The target is a bacterial VOC domain-containing protein.

Target sequence: MKITSIDHVQLAMPSGRELDAEFFYSEVLGMSVVPKPEALQRRGGRWFKSGTAQIHLGVDSGFTAVKKAHPGIVVEGFDELVERLKSFNINFVLDDEIPQLRRMYVEDPFGNRIEIIDQRSLSDLPY

Starting minibinder sequence: MKDYEIILEKLKNAKTEEELFKAAAKFARELGKATEEEVLEFAEEYIKVLKEHGWEGENYYVLKIFLKKAGLDEEAEELIENA

This is the structural model for those sequences.
């Protein structure tokens, strides 16, 4: 038996802020909104996809953002995304603790931490 | 900002929260080209339209971006605390 991929990452969001989710994940990150199965539409939230990457925002009425647990997503055009974040006046933190790896941290509207990794820097890792 | 007046007009004439959001997203895409006066005016009109229609949702993230760009950081944080 073999695990082959991660199908999606589930993150939590508060009720009623689906438009904020769409702004960040679609307008800022460039992901597409994916229709939820009809059986799940009453729960609220939003699903997003870009290539094989899927992020599902699920409503949690007791939501509190987790500071350590976060998805790491790989992006093509890292510098273009940095310029987008600047143009939207969205804070981000470049991280250089791993010298060969280029990455940054950003928070979504709900305080979820998102790690964003430059695809080009993955080929520079020692392993 | 070159298209500012067109975008502001779309904001003023929004008939649904989705139309309001789309106008705000268009402005936000080119926020770096907007003057501080344009950002302030747009943020004030956005709040006015929300109140006029009773669209009292909690989707304040884009408004917070505008307020911070206009140098109104305390108002942005206050909006979040009162949401």
């Amino acid at each position: 038996m073999k695990i082959t991929s991660i199908d999606h990452v589930q993150l939590a969001m508060p009720s009623g802020r689906e438009l904020d989710a769409e702004f960040f994940y679609s307008e800022v990150l460039g992901m597409s909104v994916v229709p939820k199965p009809e059986a799940l539409q009453r729960r609220g939230g939003r699903w997003f996809k870009s290539g094989t990457a899927q992020i599902h925002l699920g409503v949690d009425s007791g939501f509190t953002a987790v500071k350590k647990a976060h998805p790491g997503i790989v992006v093509e055009g890292f510098d273009e995304l940095v310029e987008r974040l600047k143009s939207f006046n969205i804070n981000f933190v470049l991280d250089d603790e791993i010298p060969q790896l280029r990455r940054m941290y950003v928070e979504d509207p709900f305080g979820n931490r998102i790690e964003i990794i430059d695809q080009r820097s993955l080929s520079d890792l020692p392993y | 900002m070159k298209d500012y007046e067109i975008i502001l007009e779309k904001l003023k004439n929004a008939k649904t929260e989705e139309e309001l959001f789309k106008a705000a997203a268009k402005f936000a895409r080119e926020l770096g080209k907007a003057t501080e006066e344009e950002v302030l005016e747009f943020a004030e009109e956005y709040i006015k339209v929300l109140k006029e229609h009773g669209w009292e949702g909690e989707n304040y993230y884009v408004l917070k971006i505008f307020l911070k760009k206009a140098g109104l950081d305390e108002e942005a944080e206050e909006l979040i605390e009162n949401a």

All structures and binding effects here were predicted by computer rather than measured.

The first variant of the binder carried A28M/N59R, and predicted binding got far worse. In the starting design, Ala28 rested against the target's Phe23 and Phe88, while Asn59, in a binder loop, hydrogen-bonded to the target backbone at Gly16, Leu19 and Asp20. The variant could not be placed reliably on the target. Methionine may have crowded the aromatic rings, or arginine may have been too long to make those bonds. The starting design remained the parent.

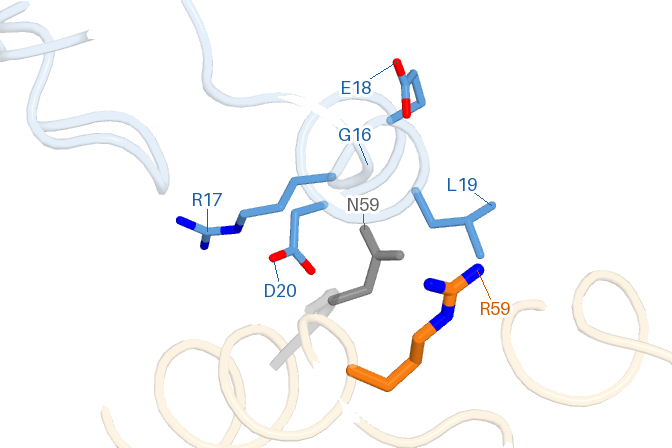
N59R laid onto the starting design's pose near target Gly16 to Asp20, with the old side chain gray, the new one orange and target residues blue. Here and below, any dashes link polar atoms that lie close in one sampled model; only those that persist from model to model count as bonds in the text.

In terms of predicted binding, R29K was an improvement over the parent. Arg29, on the binder's second helix, had formed a salt bridge with target Glu27. Lysine kept that bridge and also settled against Glu27 and target Phe88, suggesting that its slimmer tip fitted better while supplying the same charge. Elsewhere, binder Tyr60 gained a hydrogen bond to target Arg17, though binder Ala25 and Glu58 lost some packing. This variant became the parent.

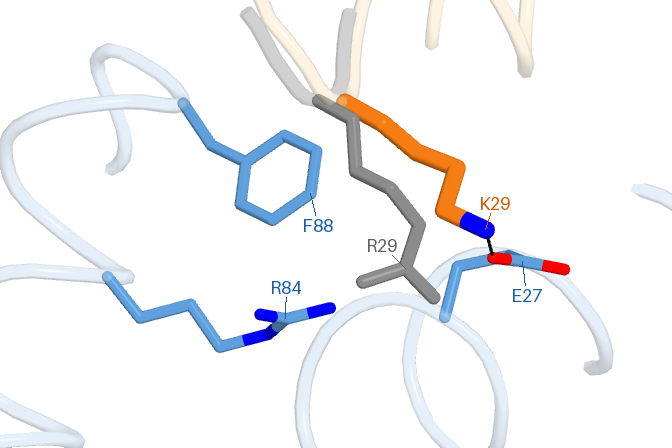
R29K beside the target's Glu27, Arg84 and Phe88.

What A25V/G57S did, basically, was boost predicted binding. On the second helix, Ala25 had touched only target Phe23, whereas the larger valine reached Glu27 too. Loop position 57 made no lasting target contact as glycine or serine, though its neighbor Glu58 regained its packing against target Arg17. Fuller packing at 25 is a plausible explanation, but serine could also have steadied the loop. Both changes were carried forward.

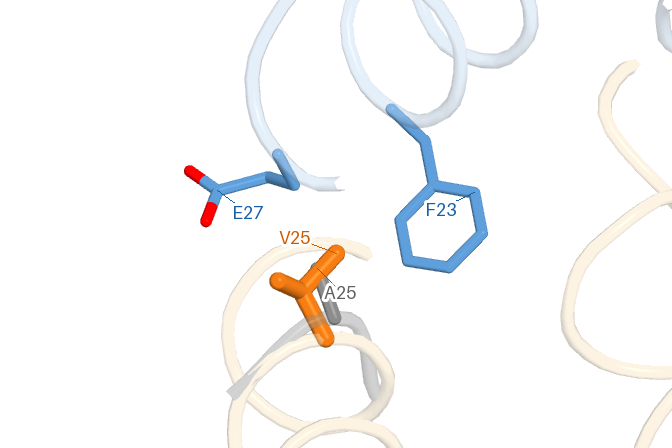
A25V next to the target's Phe23 and Glu27.

When it came to I65W, modelled binding fell sharply. Ile65, on the binder's fourth helix, had nestled against the target's hydrophobic Phe23 and Ile90. With tryptophan, no dependable bound arrangement emerged. Its double ring is hydrophobic too, but was probably too bulky for that space, and isoleucine stayed.

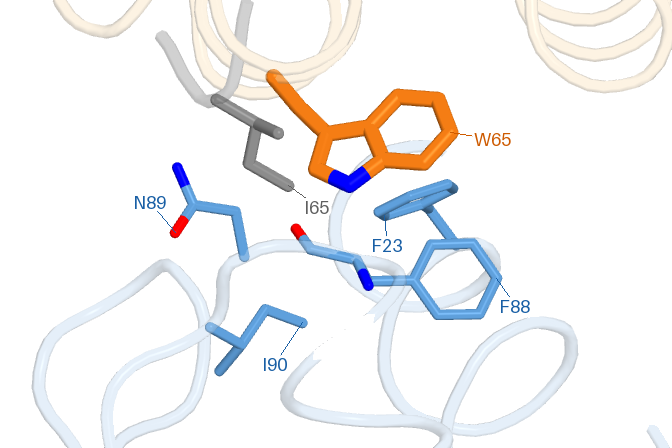
I65W with target residues Phe23, Phe88, Asn89 and Ile90.

For predicted binding, Y60R was neither a gain nor a loss. Binder Tyr60 had used its backbone to hydrogen-bond to target Asp20, and arginine did the same, without adding a salt bridge. A bond made by the main chain can survive a very different side chain, which likely explains the tolerance. The parent kept tyrosine.

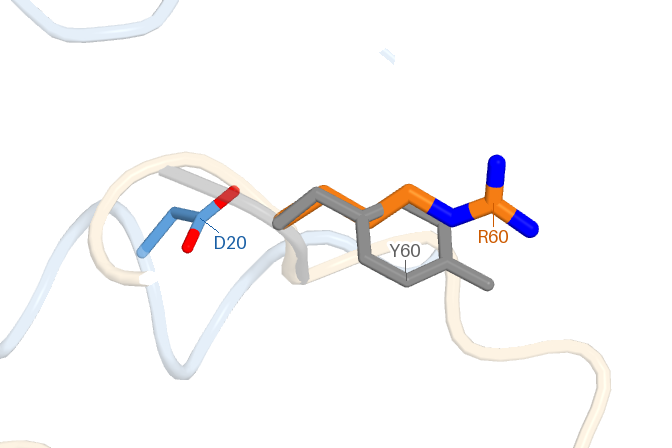
Y60R alongside the target's Asp20.

What V25I/E58Q did was leave expected binding about where it was. Ile25 touched target Phe23 and Glu27 just as valine had, and Gln58 preserved both the packing and the backbone hydrogen bond with target Arg17. The negative charge at 58 therefore seemed dispensable, even beside an arginine. Binder Ala28 and Lys69 lost some packing, and neither change was kept.

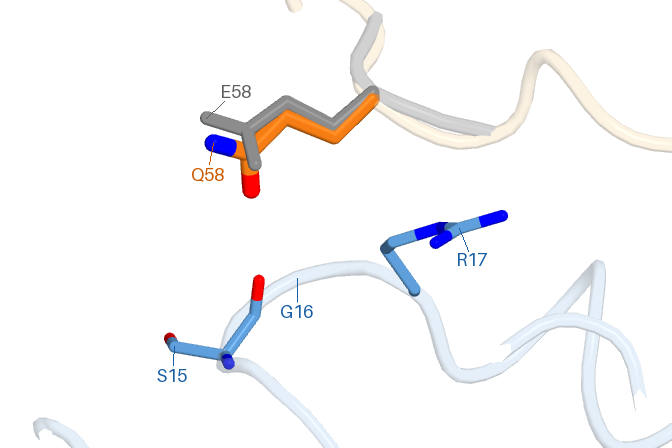
E58Q near the target's Ser15, Gly16 and Arg17.

Now, with F21D/Y61W, predicted binding got much worse. Binder Phe21 had covered target Leu19 and Phe23, while binder Tyr61 lay against Asp20, Phe23 and Pro109 and made a backbone hydrogen bond to Asp20. The variant gave no trustworthy complex. Putting a charged aspartate against a greasy patch was probably costly, though the larger ring at 61 may also have fitted poorly.

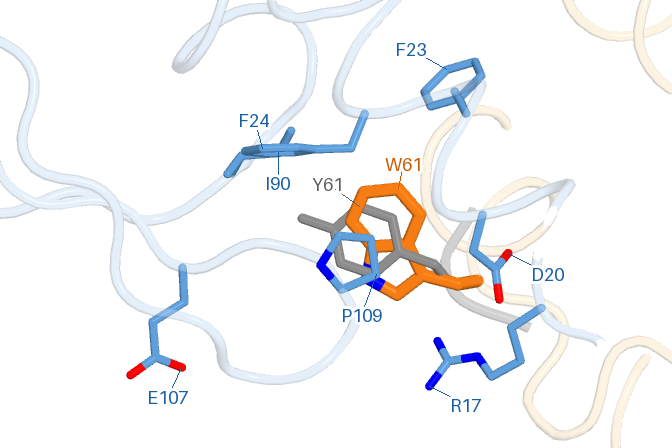
Y61W among target residues including Asp20, Phe23, Ile90 and Pro109.

In terms of computed binding, A28V/K69R was a step backward from the parent. Ala28 had touched both Phe23 and Phe88 on the target, but valine held only Phe88. On the fourth helix, Lys69 had leaned on target Asn89, which arginine merely grazed. A new contact between binder Glu17 and target Leu19 evidently did not compensate. Either larger side chain could have disturbed the close fit.

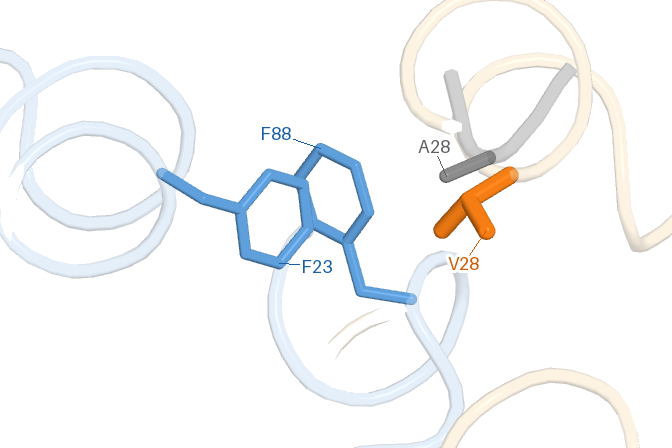
A28V beside the target's Phe23 and Phe88.

The effect of V62Y/K68Y was to cut predicted binding severely. Val62 had sat against target Phe23, while Lys68, farther along the fourth helix, only brushed target Asn89 and Asn91. The variant's placement was too uncertain to read new contacts from. One reasonable guess is that tyrosine needed more room than valine's spot offered, but the change at 68 cannot be cleared.

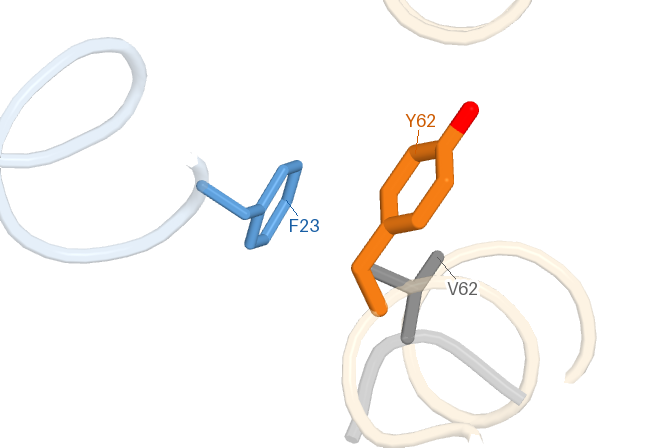
V62Y with the target's Phe23.

As for F21E/K29H, modelled binding got far worse, and no convincing complex formed. Glutamate put a charge where the binder's phenyl ring had met target Leu19 and Phe23. Histidine, shorter than lysine and mostly neutral, was unlikely to preserve the salt bridge from position 29 to target Glu27. Either substitution could account for the drop.

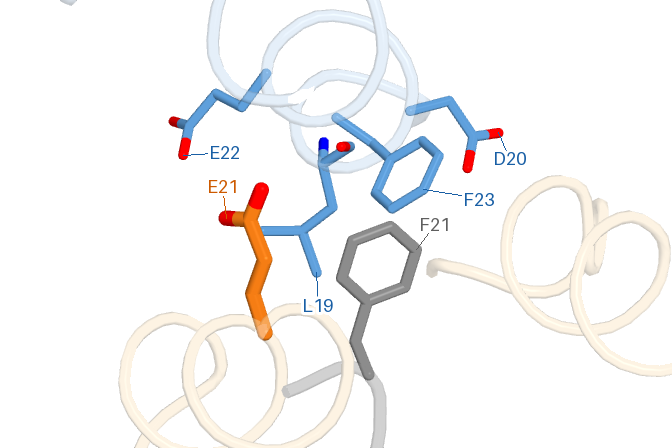
F21E near target Leu19, Asp20, Glu22 and Phe23.

Relative to the parent, L31H/K69N was a large step backward in predicted binding. Leu31, on the second helix, had skimmed target Ser87, Phe88 and Asn89, while histidine made no consistent contact. Asn69 still touched target Asn89, as lysine had. Farther away, binder Ala28 lost target Phe23, and binder Glu58 lost its backbone hydrogen bond to target Arg17. These modest shifts do not readily explain so large a fall.

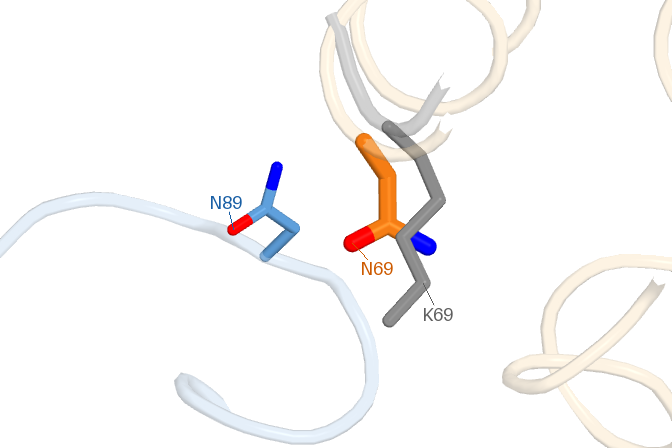
K69N next to the target's Asn89.

What F21V/L31H did was reduce expected binding. Val21 still reached target Leu19 but, unlike phenylalanine, missed Phe23, and His31 again gave up leucine's light contacts. Binder Ala28 also lost Phe23, although binder Glu17 and Glu18 picked up Leu19 and binder Lys69 hydrogen-bonded to the backbone of target Ser87. Position 21 seemed to need reach as well as hydrophobicity, though histidine may share the blame.

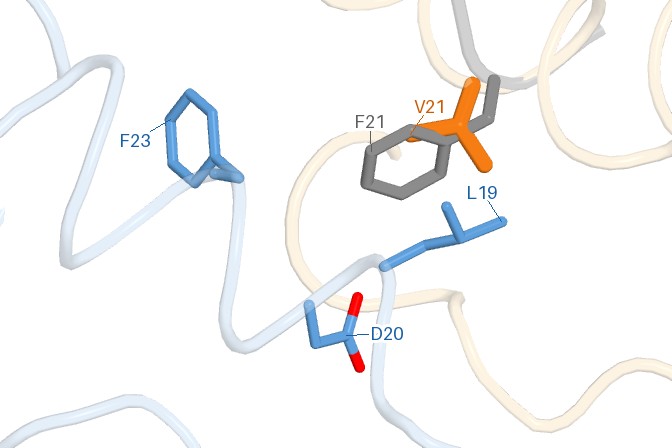
F21V with the target's Leu19, Asp20 and Phe23.

When it came to E58N/I65L, predicted binding stayed roughly level. Asn58 retained glutamate's backbone hydrogen bond and packing with target Arg17, and Leu65 met target Phe23 and Ile90 as isoleucine had. Leucine has the same size and greasy character as isoleucine, which probably made it an easy substitute. The parent was left unchanged.

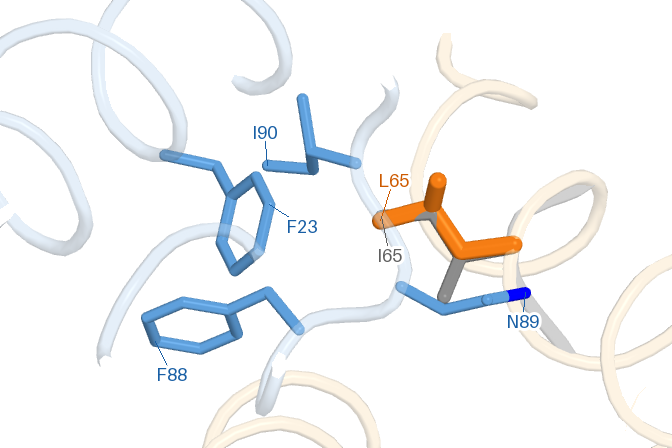
I65L beside target Phe23, Phe88, Asn89 and Ile90.

In modelled binding, V62Y/I65V was a major setback. Tyr62 still touched target Phe23, but the shorter Val65 traded Phe23 and Ile90 for Phe88. The second helix's contacts shifted too: binder Val25 lost Phe23, and binder Ala28 and Lys29 lost Phe88. New contacts appeared, including binder Phe66 with Phe23, but the pattern suggests that adding bulk at 62 while trimming 65 left both helices seated less well.

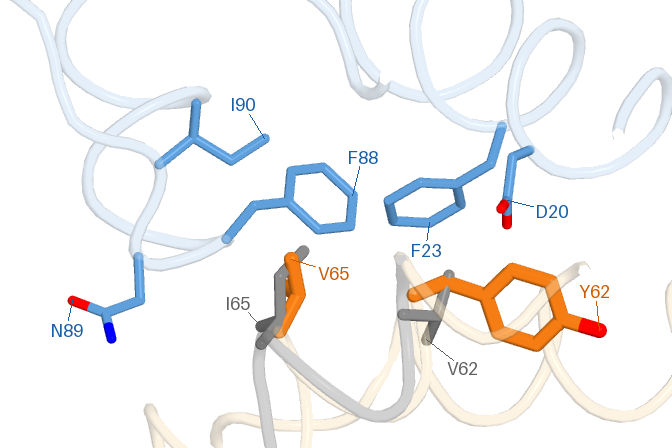
V62Y/I65V with target Asp20, Phe23, Phe88, Asn89 and Ile90.

What E58Y/F66I did, basically, was weaken predicted binding a great deal. Tyr58 touched target Gly16 in place of glutamate's packing and backbone hydrogen bond with Arg17. Binder position 66 had no persistent target contact before or after. Tyrosine may have rearranged the loop, or losing Phe66 may have disturbed the binder's own packing, and this pair could not separate the two.

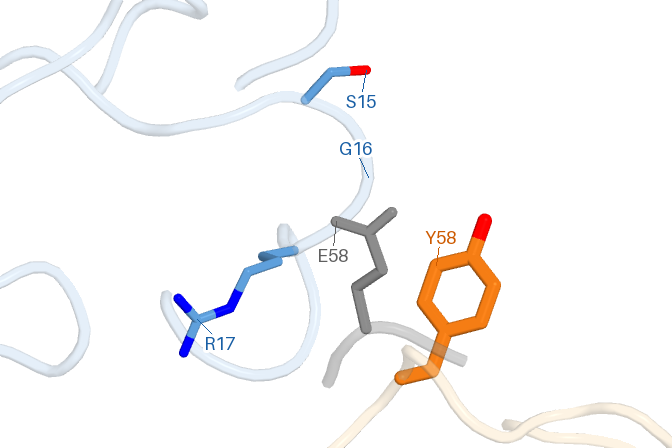
E58Y near the target's Ser15, Gly16 and Arg17.

With N59K/Y60H, computed binding got far worse. Lys59 lay against target Gly16 and Arg17 but made none of asparagine's hydrogen bonds to the target backbone. His60 only grazed target Asp20, without tyrosine's backbone bond, and binder Glu58 let go of Arg17. Since position 60 had tolerated arginine, losing the short amide at 59 was the likelier cause, although histidine was never tested alone.

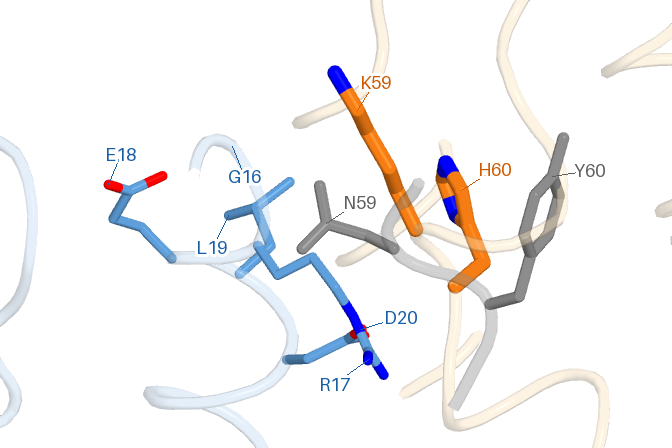
N59K/Y60H along the target stretch from Gly16 to Asp20.

In terms of predicted binding, L31S/I65L was an improvement over the parent. Ser31 gave up leucine's glancing contacts with target Ser87, Phe88 and Asn89, while Leu65 kept target Phe23 and Ile90. Binder Glu17 gained packing with target Leu19, as did binder Lys29 with target Glu27. Against that, binder Glu18 approached the like-charged target Glu22, binder Ala28 lost Phe23, and binder Glu58 lost its backbone bond to target Arg17. This mixed picture does not clearly explain the gain. I65L had earlier been part of a neutral pair, which hints at a role for serine without isolating it. Both changes were kept.

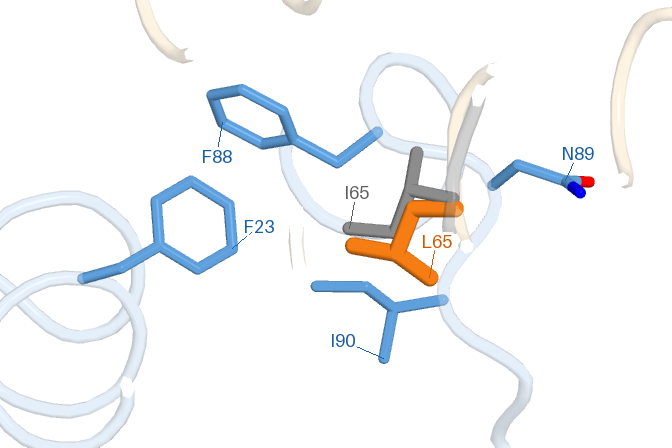
I65L among the target's Phe23, Phe88, Asn89 and Ile90.

That variant was the best overall. It combined A25V/R29K/L31S/G57S/I65L and was predicted to bind far better than the starting design.

Final sequence: MKDYEIILEKLKNAKTEEELFKAAVKFAKESGKATEEEVLEFAEEYIKVLKEHGWESENYYVLKLFLKKAGLDEEAEELIENA

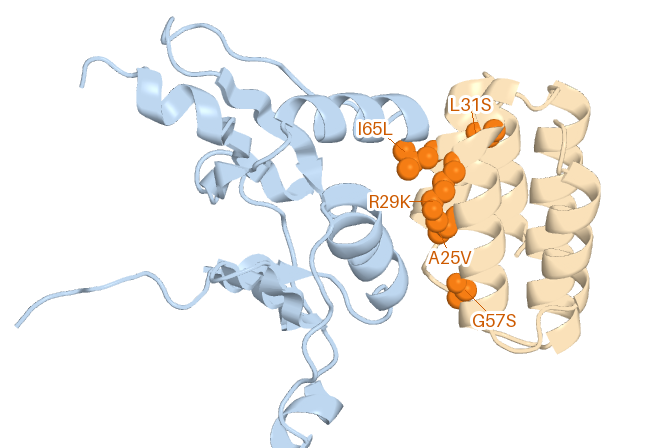
The whole final complex, with the target pale blue, the binder pale orange and side chains that differ from the start as orange spheres.

For this target, the predictions favored a snug hydrophobic surface around its Phe23 and the nearby Leu19, Phe88 and Ile90. The binder supplied that with aromatic rings at 21 and 61, valine or isoleucine at 25, a small alanine at 28, valine at 62, and leucine or isoleucine at 65. Polar anchors completed the interface: binder Asn59 bonded to the target backbone, the main chain at 60 and 61 held target Asp20, and lysine was preferred to arginine at 29 for pairing with target Glu27. The best design also kept Lys69 against target Asn89 and had a small serine at 31.

There was some freedom at binder position 58, which accepted glutamine or asparagine, and at 60, which accepted arginine. The predictions disfavored tryptophan at 65, along with variants carrying an acidic or smaller residue at 21, extra bulk at 28 or 62, histidine at 31, or a long basic side chain at 59. Apart from the tryptophan, those warnings came from paired changes, so each is a likely hazard whose individual cost remains uncertain.